# Substitutions in a nanobody designed against VapC46

The target was ribonuclease VapC46 from Mycobacterium tuberculosis.

Target sequence: MAAIYLDSSAIVKLAVREPESDALRRYLRTRHPRVSSALARAEVMRALLDKGESARKAGRRALAHLDLLRVDKRVLDLAGGLLPFELRTLDAIHLATAQRLGVDLGRLCTYDDRMRDAAKTLGMAVIAPS

Starting nanobody, numbered sequentially along the chain: QVQLVETGGGLVQPGGSLRLSCTASGFSLDSYIINWVRQAPGKGLEWLSRIIVIFDTIKYADSVKGRFTISRDNAKNTLYLQMNSLQPDDTAVYFCARLTYSDPDDPFGFESWGQGTQVTVSS

Modelled complex:
């Protein structure tokens, strides 16, 4: 089974109920592995910072069910060279991490329009179940 | 031809240990996600563990966590599954598999895996 890469916008929907959450959970039900960057530990918890302890516990649980991929030198070097020029550094690190999976990358799952557009430019298959 | 070959199965008494090997030919393990799965007699496939080799990220199923350990030898293009504290319920054919396709109607779309290795845990 090819990996589904989730960015933090997707992971947050697994932690708190939003309109797309049920469709996302149904899409992921049989798909493994579910992966993200180790950056997601920080990004998800910061996005839930003002949502209360119940949401933060759900966020930690959602992260625990993912394979979180380390940000190493090879990821950082690749991210530093990704186009387009306007790509934000954290987005570039996510995309570089996904790109390093090679043929094992299935789809990149994001609800962020900037991430979606950058991923498509890099030739990745993108999905946002709703 | 791309292949994964599992070896190291056998008969073992309850509480015993085995080390399984998964050797790749036709490709380098370094670039892929490799899983260990098993199939007990008359049962479906059960996922046991996974390594995302390029990142050294390892995950285990709760049923084997603490008893099974993945390791690798890059020079031999080989993964190992060390299985300790084996019980009769661990009796199965064990496979290593490269998963490169996802299908909502077929959650274990295996592309590159061998015939497996039999592990039998019995008194």

All structures and outcomes described here were predicted by a structural model and, however plausible, have not been verified by experiment.

## 1. I54P and F55Y

Together, the CDR2 substitutions I54P and F55Y were predicted to stabilize the complex slightly. The binder's F55 had lain among target residues L69, V75, T97, R100 and L101, with a backbone hydrogen bond to R70. Tyrosine preserved this fit in a largely hydrophobic site and added a hydrogen bond to the T97 backbone.

Proline exchanged isoleucine's packing against target R100 for a backbone hydrogen bond, and binder K59 gained a salt bridge to target D67. The added polar contacts may have helped, though neither substitution was tested alone. This variant became the current lead.

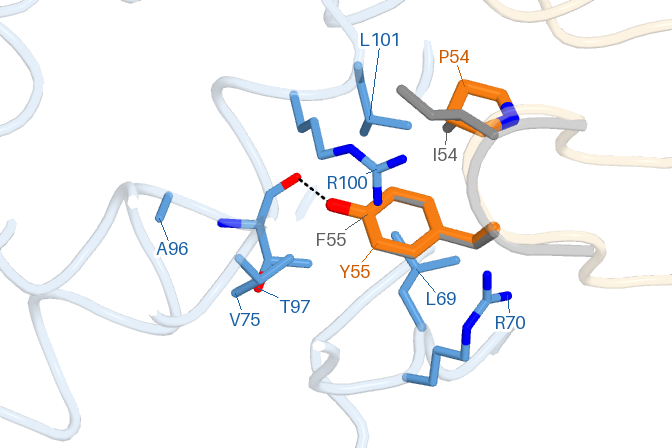
F55Y and I54P near target L69, R70, V75, T97, R100 and L101, with old side chains in gray, new ones in orange and target residues in blue. These views use one predicted model apiece and draw its polar contacts as dashes; some don't hold up in repeat predictions, and the text doesn't count them.

## 2. Y32H and T100S

Y32H in CDR1 with T100S in CDR3 was predicted to be tolerated, without benefit. The binder's Y32 had rested against target V103, and its T100 against target M1, whereas the smaller replacements only grazed those areas. Binder D105 gained a salt bridge to target R31, perhaps offsetting the hydrogen bonds that binder K59 lost to the target backbone. The current lead was kept.

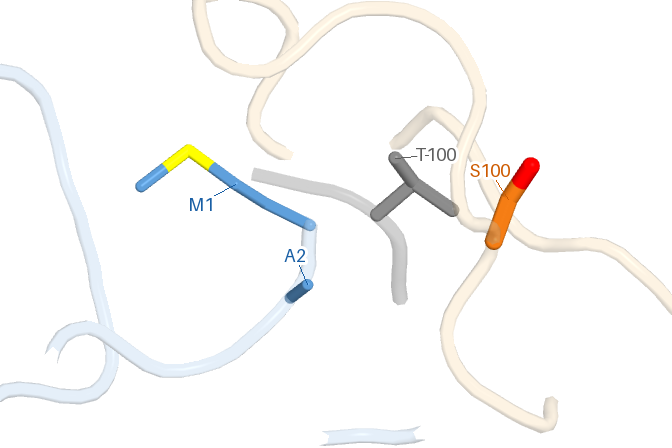
T100S beside target M1 and A2.

## 3. Y32H, T100S, S102G and P104S

Combining Y32H and T100S with the CDR3 substitutions S102G and P104S left predicted binding level with the current lead, which stayed in place. Binder S104 settled against target T30 and formed a backbone hydrogen bond where proline had made little contact. Binder L99 also gained a main-chain bond to target M1, but binder K59 lost its bonds to target A64 and L66, so gains and losses may have cancelled.

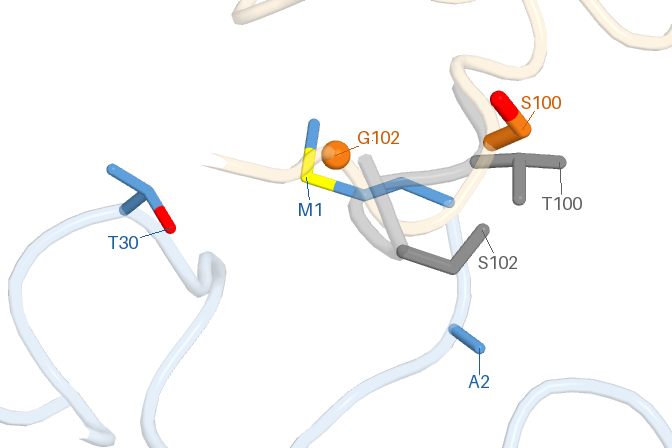
T100S and S102G with target M1, A2 and T30.

## 4. Y55F and P104S

A variant carrying Y55F and P104S was expected to be neither a stronger nor a weaker binder, and was set aside. Phenylalanine gave up the hydrogen bond to target T97 but still lay against L69, V75, T97 and R100, suggesting that the ring mattered more than its hydroxyl. Binder S104 found no lasting partner, while binder D56 gained a salt bridge to target R70 and binder K59 lost its bridge to target D67.

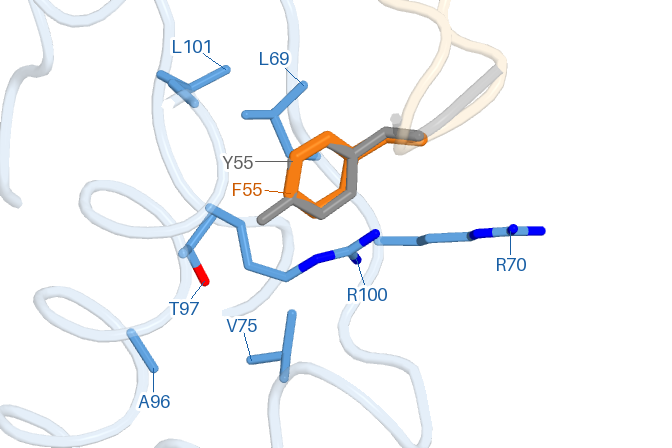
Y55F among target L69, R70, V75, T97, R100 and L101.

## 5. D56W and L99M

D56W in CDR2 and L99M in CDR3 made no appreciable difference to predicted stability. Tryptophan, like the aspartate before it, only brushed target R70, and methionine traded a faint contact with target M1 for one with A2. A large hydrophobic side chain generally helps when it becomes buried, and neither appeared to find a pocket. The pair was not retained.

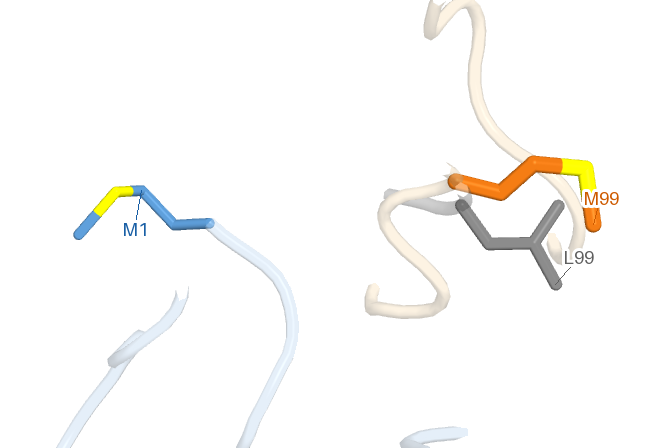
L99M beside target M1.

## 6. I33T and D56E

I33T in CDR1 with D56E in CDR2 was predicted to be severely damaging. In the current lead, binder I33 lay against target M1 and D104 and hydrogen-bonded to D104 through its backbone, while binder D56 was peripheral. The variant could not be placed reliably on the target, so its contacts were unknown. Replacing a packed isoleucine with a smaller, polar residue was the likelier cause, but D56E could not be excluded. Both were dropped.

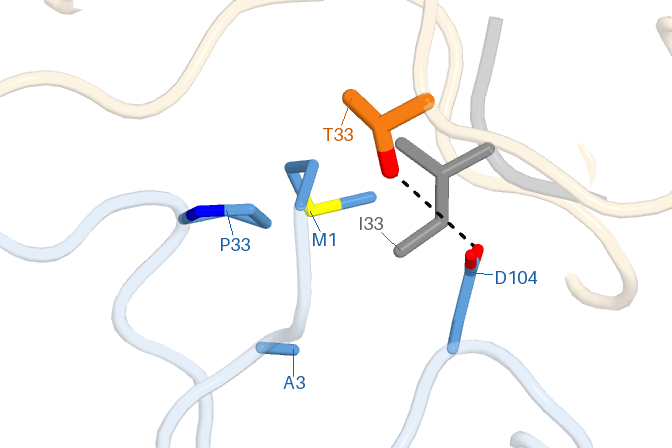
I33T with target M1, A3, P33 and D104.

## 7. T100S, Y101P and S102G

The consecutive CDR3 substitutions T100S, Y101P and S102G were predicted to destabilize the complex greatly and were discarded. Binder Y101 had leaned on target R31 and H32, and no dependable binding arrangement emerged for the variant. Because T100S and S102G had been tolerated in variant 3, suspicion fell on proline in this particular context, where it removed an aromatic contact and restricted the backbone.

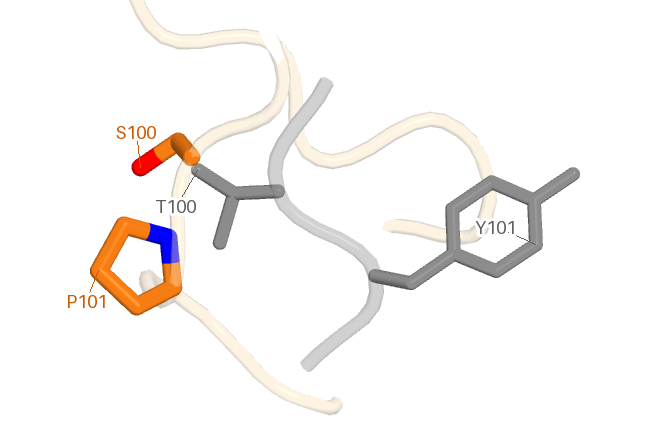
Y101P and T100S, with the old binder laid onto the new pose and no target residue near enough to draw.

## 8. Y55F and T100S

With Y55F and T100S, the nanobody was predicted to bind about as tightly as the current lead, which was kept. Phenylalanine held most of the ring's contacts but lost target L101 and the hydrogen bonds to R70 and T97. Binder S100 bonded to the backbone of target M1 and A2, which may have compensated.

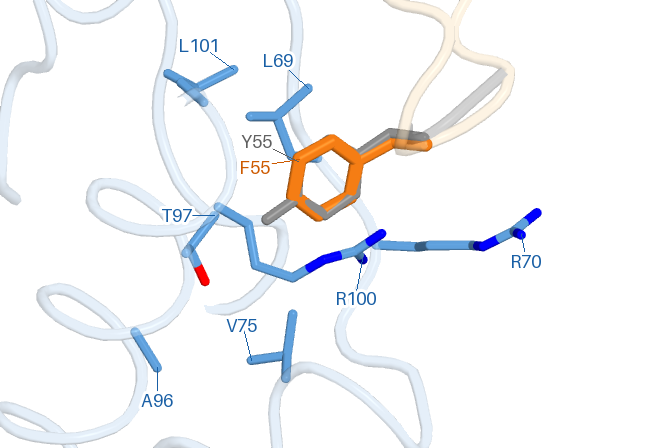
Y55F surrounded by target L69, R70, V75, T97, R100 and L101.

## 9. Y32H, I34L, S102G and P104S

Y32H and I34L in CDR1, together with S102G and P104S in CDR3, were predicted to be slightly advantageous. Histidine touched target V103 more lightly than tyrosine had, and binder L34, G102 and S104 had no persistent partners on the target. Binder L99 did gain packing against target A2, but the contacts offered little explanation for the improvement. All four substitutions passed into the current lead.

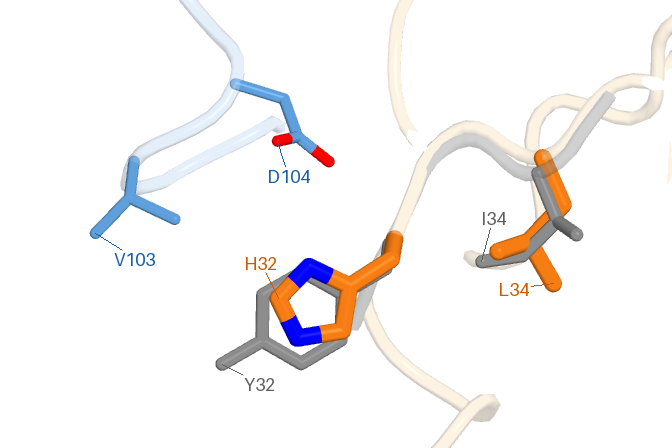
Y32H and I34L with target V103 and D104.

## 10. S31E, V53G and Y101P

S31E in CDR1, V53G in CDR2 and Y101P in CDR3 gave what was expected to be a much stronger binder, and it became the current lead. The substituted residues themselves made little contact. Glutamate only skimmed target D104, position 53 still had no stable partner, and proline replaced tyrosine's packing against target A2 with a glancing contact at V103.

Elsewhere, binder P54 settled against target R100 and binder D103 against target R107, while binder I33 left target P33. These shifts hinted at reshaped loops, without clearly accounting for so large a gain. Y101P had also been part of the damaging variant 7, so its effect probably depended on the surrounding sequence, and no single substitution could take the credit here.

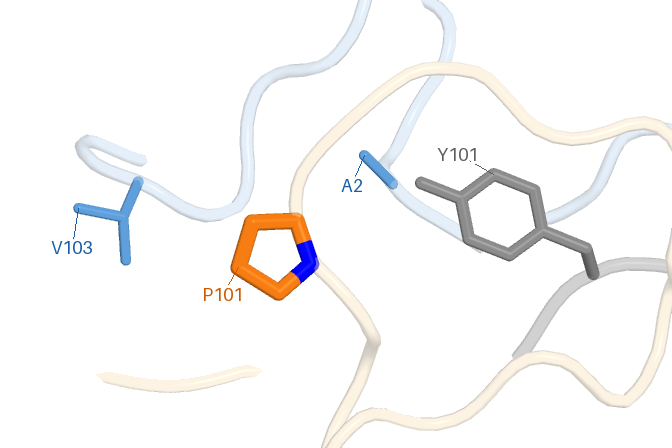
Y101P near target A2 and V103, with the old binder laid onto the new pose.

## 11. I58T and T100S

Predicted binding was essentially unchanged by I58T in CDR2 and T100S, and neither was adopted. Binder position 58 had no consistent target contact with either side chain. Binder T100 by now made a main-chain hydrogen bond with target A2, and serine preserved it, as might be expected of a bond that involves no side chain.

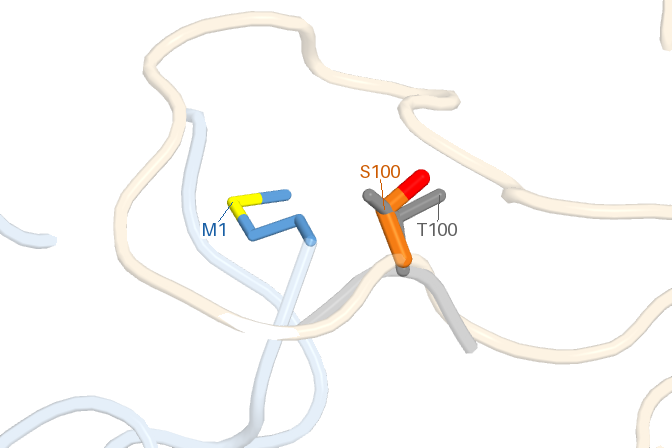
T100S next to target M1.

## 12. I52H, P54D, L99V and D106V

The variant with I52H and P54D in CDR2 and L99V and D106V in CDR3 was predicted to bind far more weakly and was rejected. Some new contacts looked attractive: histidine hydrogen-bonded to target D67, and aspartate formed salt bridges with target R74 and R100. However, proline's packing and backbone bond to R100 disappeared, the shorter V99 no longer reached target P33, and binder Y55 lost target L101. Binder position 106 stayed marginal.

Polar groups must shed water to enter an interface, and the new bonds may not have repaid both that cost and the lost packing. The harm could not be assigned to any one substitution.

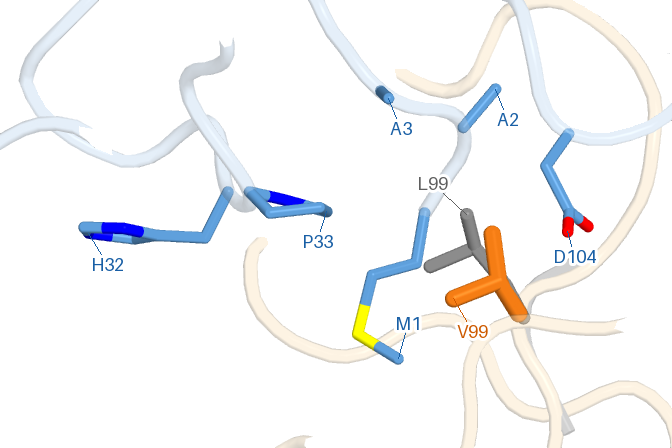
L99V among target M1, A2, A3, H32, P33 and D104.

## 13. D30S and D105S

A slight stabilization of the complex was predicted for D30S in CDR1 with D105S in CDR3. Binder position 30 had no regular target contact before or after. Position 105 exchanged a salt bridge with target R31 for a backbone hydrogen bond to target T30, and binder D103 gained a hydrogen bond to target Y27. Removing a nearby negative charge may have let D103 sit more favorably beside the target's arginines. This variant became the current lead.

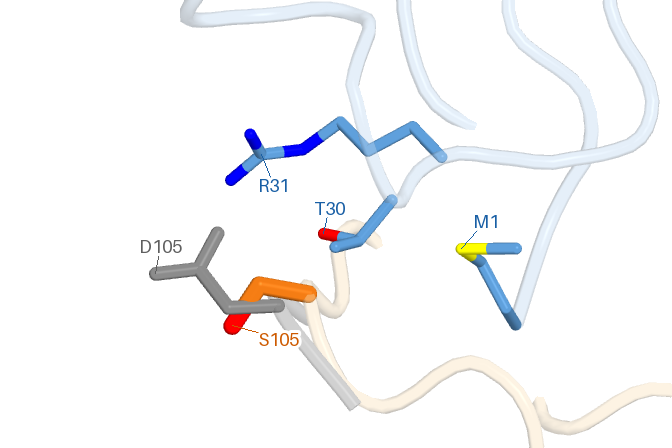
D105S with target M1, T30 and R31.

## 14. T100S and F110L

T100S and F110L, both in CDR3, were predicted to be neutral and were not carried forward. The main-chain bond from binder position 100 to target A2 faded, and leucine lost phenylalanine's faint contact with target M1. Binder L99 and D103 also lost contacts, while binder P107 came to rest on target T30. The contacts did not clearly explain why these losses cost so little.

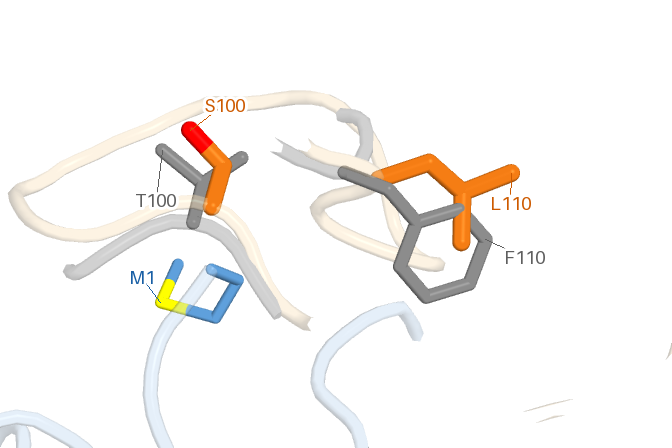
T100S and F110L near target M1.

## 15. I58T and T100S in a different background

Applied to the lead containing S30 and S105, I58T and T100S were again predicted to be tolerated, and the current lead stood. Threonine found no target partner, and serine kept the main-chain bond to target A2. Binder D103 lost its interactions with target Y27, R31 and R107, which suggested that they were not essential.

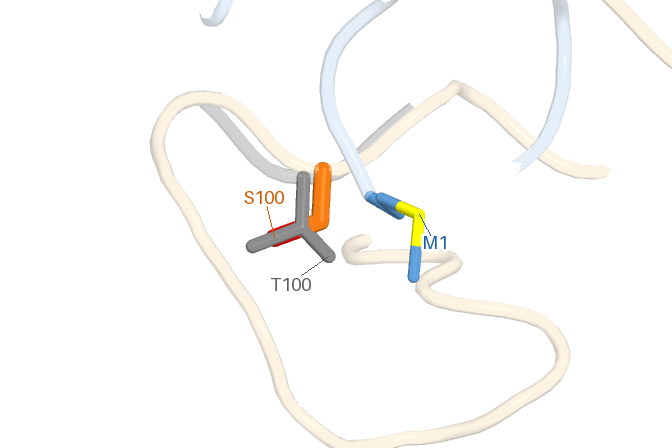
T100S alongside target M1.

## 16. I58T, T100S and F110L

Bringing I58T, T100S and F110L together was predicted neither to stabilize nor to destabilize the complex. Binder S100 retained the bond to target A2, while T58 and L110 made no lasting contact. Binder K59 gained packing with target H65, and binder L99 traded target M1 for D104, possibly balancing the bonds binder D103 lost to target Y27 and R31. The current lead was unchanged.

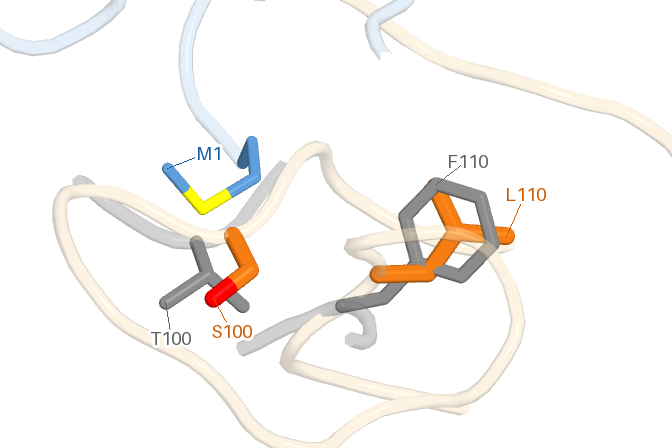
T100S and F110L with target M1.

## 17. L34I and Y55F

The reversions L34I and Y55F were expected to give an equally strong binder and were not adopted. Neither residue at binder position 34 engaged the target, and phenylalanine kept all of tyrosine's contacts except the hydrogen bond to target T97. Once more, the aromatic ring appeared to do most of the work.

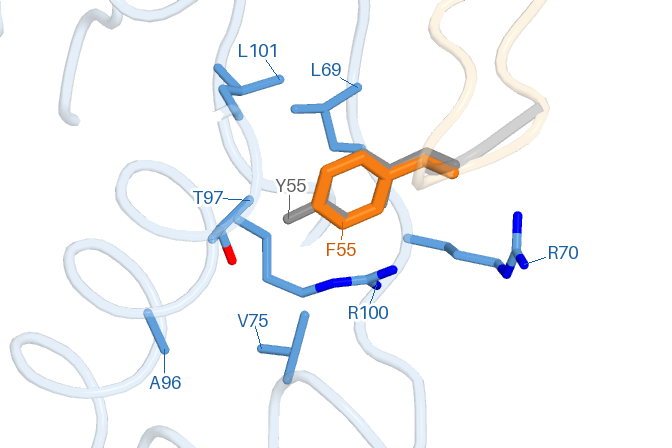
Y55F against target L69, R70, V75, T97, R100 and L101.

## The final design and what the predictions favor

Variant 13 was the best overall. It carried D30S, S31E, Y32H, I34L, V53G, I54P, F55Y, Y101P, S102G, P104S and D105S, and was predicted to bind far more tightly than the starting nanobody, although confidence in its modelled interface was only moderate.

Final sequence: QVQLVETGGGLVQPGGSLRLSCTASGFSLSEHILNWVRQAPGKGLEWLSRIIGPYDTIKYADSVKGRFTISRDNAKNTLYLQMNSLQPDDTAVYFCARLTPGDSSDPFGFESWGQGTQVTVSS

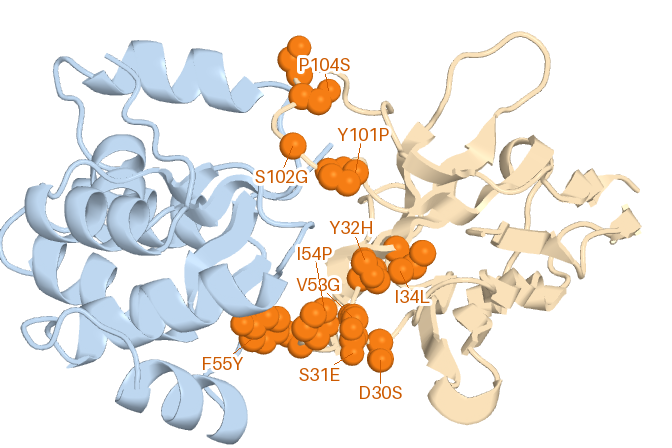
The final complex, with the target in pale blue, the binder in pale orange and side chains that differ from the start as orange spheres.

In CDR2, the predictions favored keeping an aromatic ring at binder position 55, either tyrosine or phenylalanine, against target L69, V75, T97, R100 and L101. Nonpolar binder residues I52 and P54 supported it, while the binder's positively charged R50 and K59, never substituted, paired with target D67. In CDR1, retaining the hydrophobic I33 against target D104 appeared the safer choice.

In CDR3, the favored design placed the hydrophobic L99 against target M1, A2 and P33, and held the target's N-terminus through the backbones of binder T100, G102 and G109. Loop shape therefore probably mattered as much as side-chain identity. The binder's acidic D103 suited target R31 and R107, though those contacts seemed dispensable, and binder positions 58, 100 and 110 tolerated smaller residues without gain.

The predictions argued against combinations that made binder position 33 polar, or that made positions 52 and 54 polar while shortening 99. They also cautioned against moving P101 into another background without the sequence that accompanied it in the final design.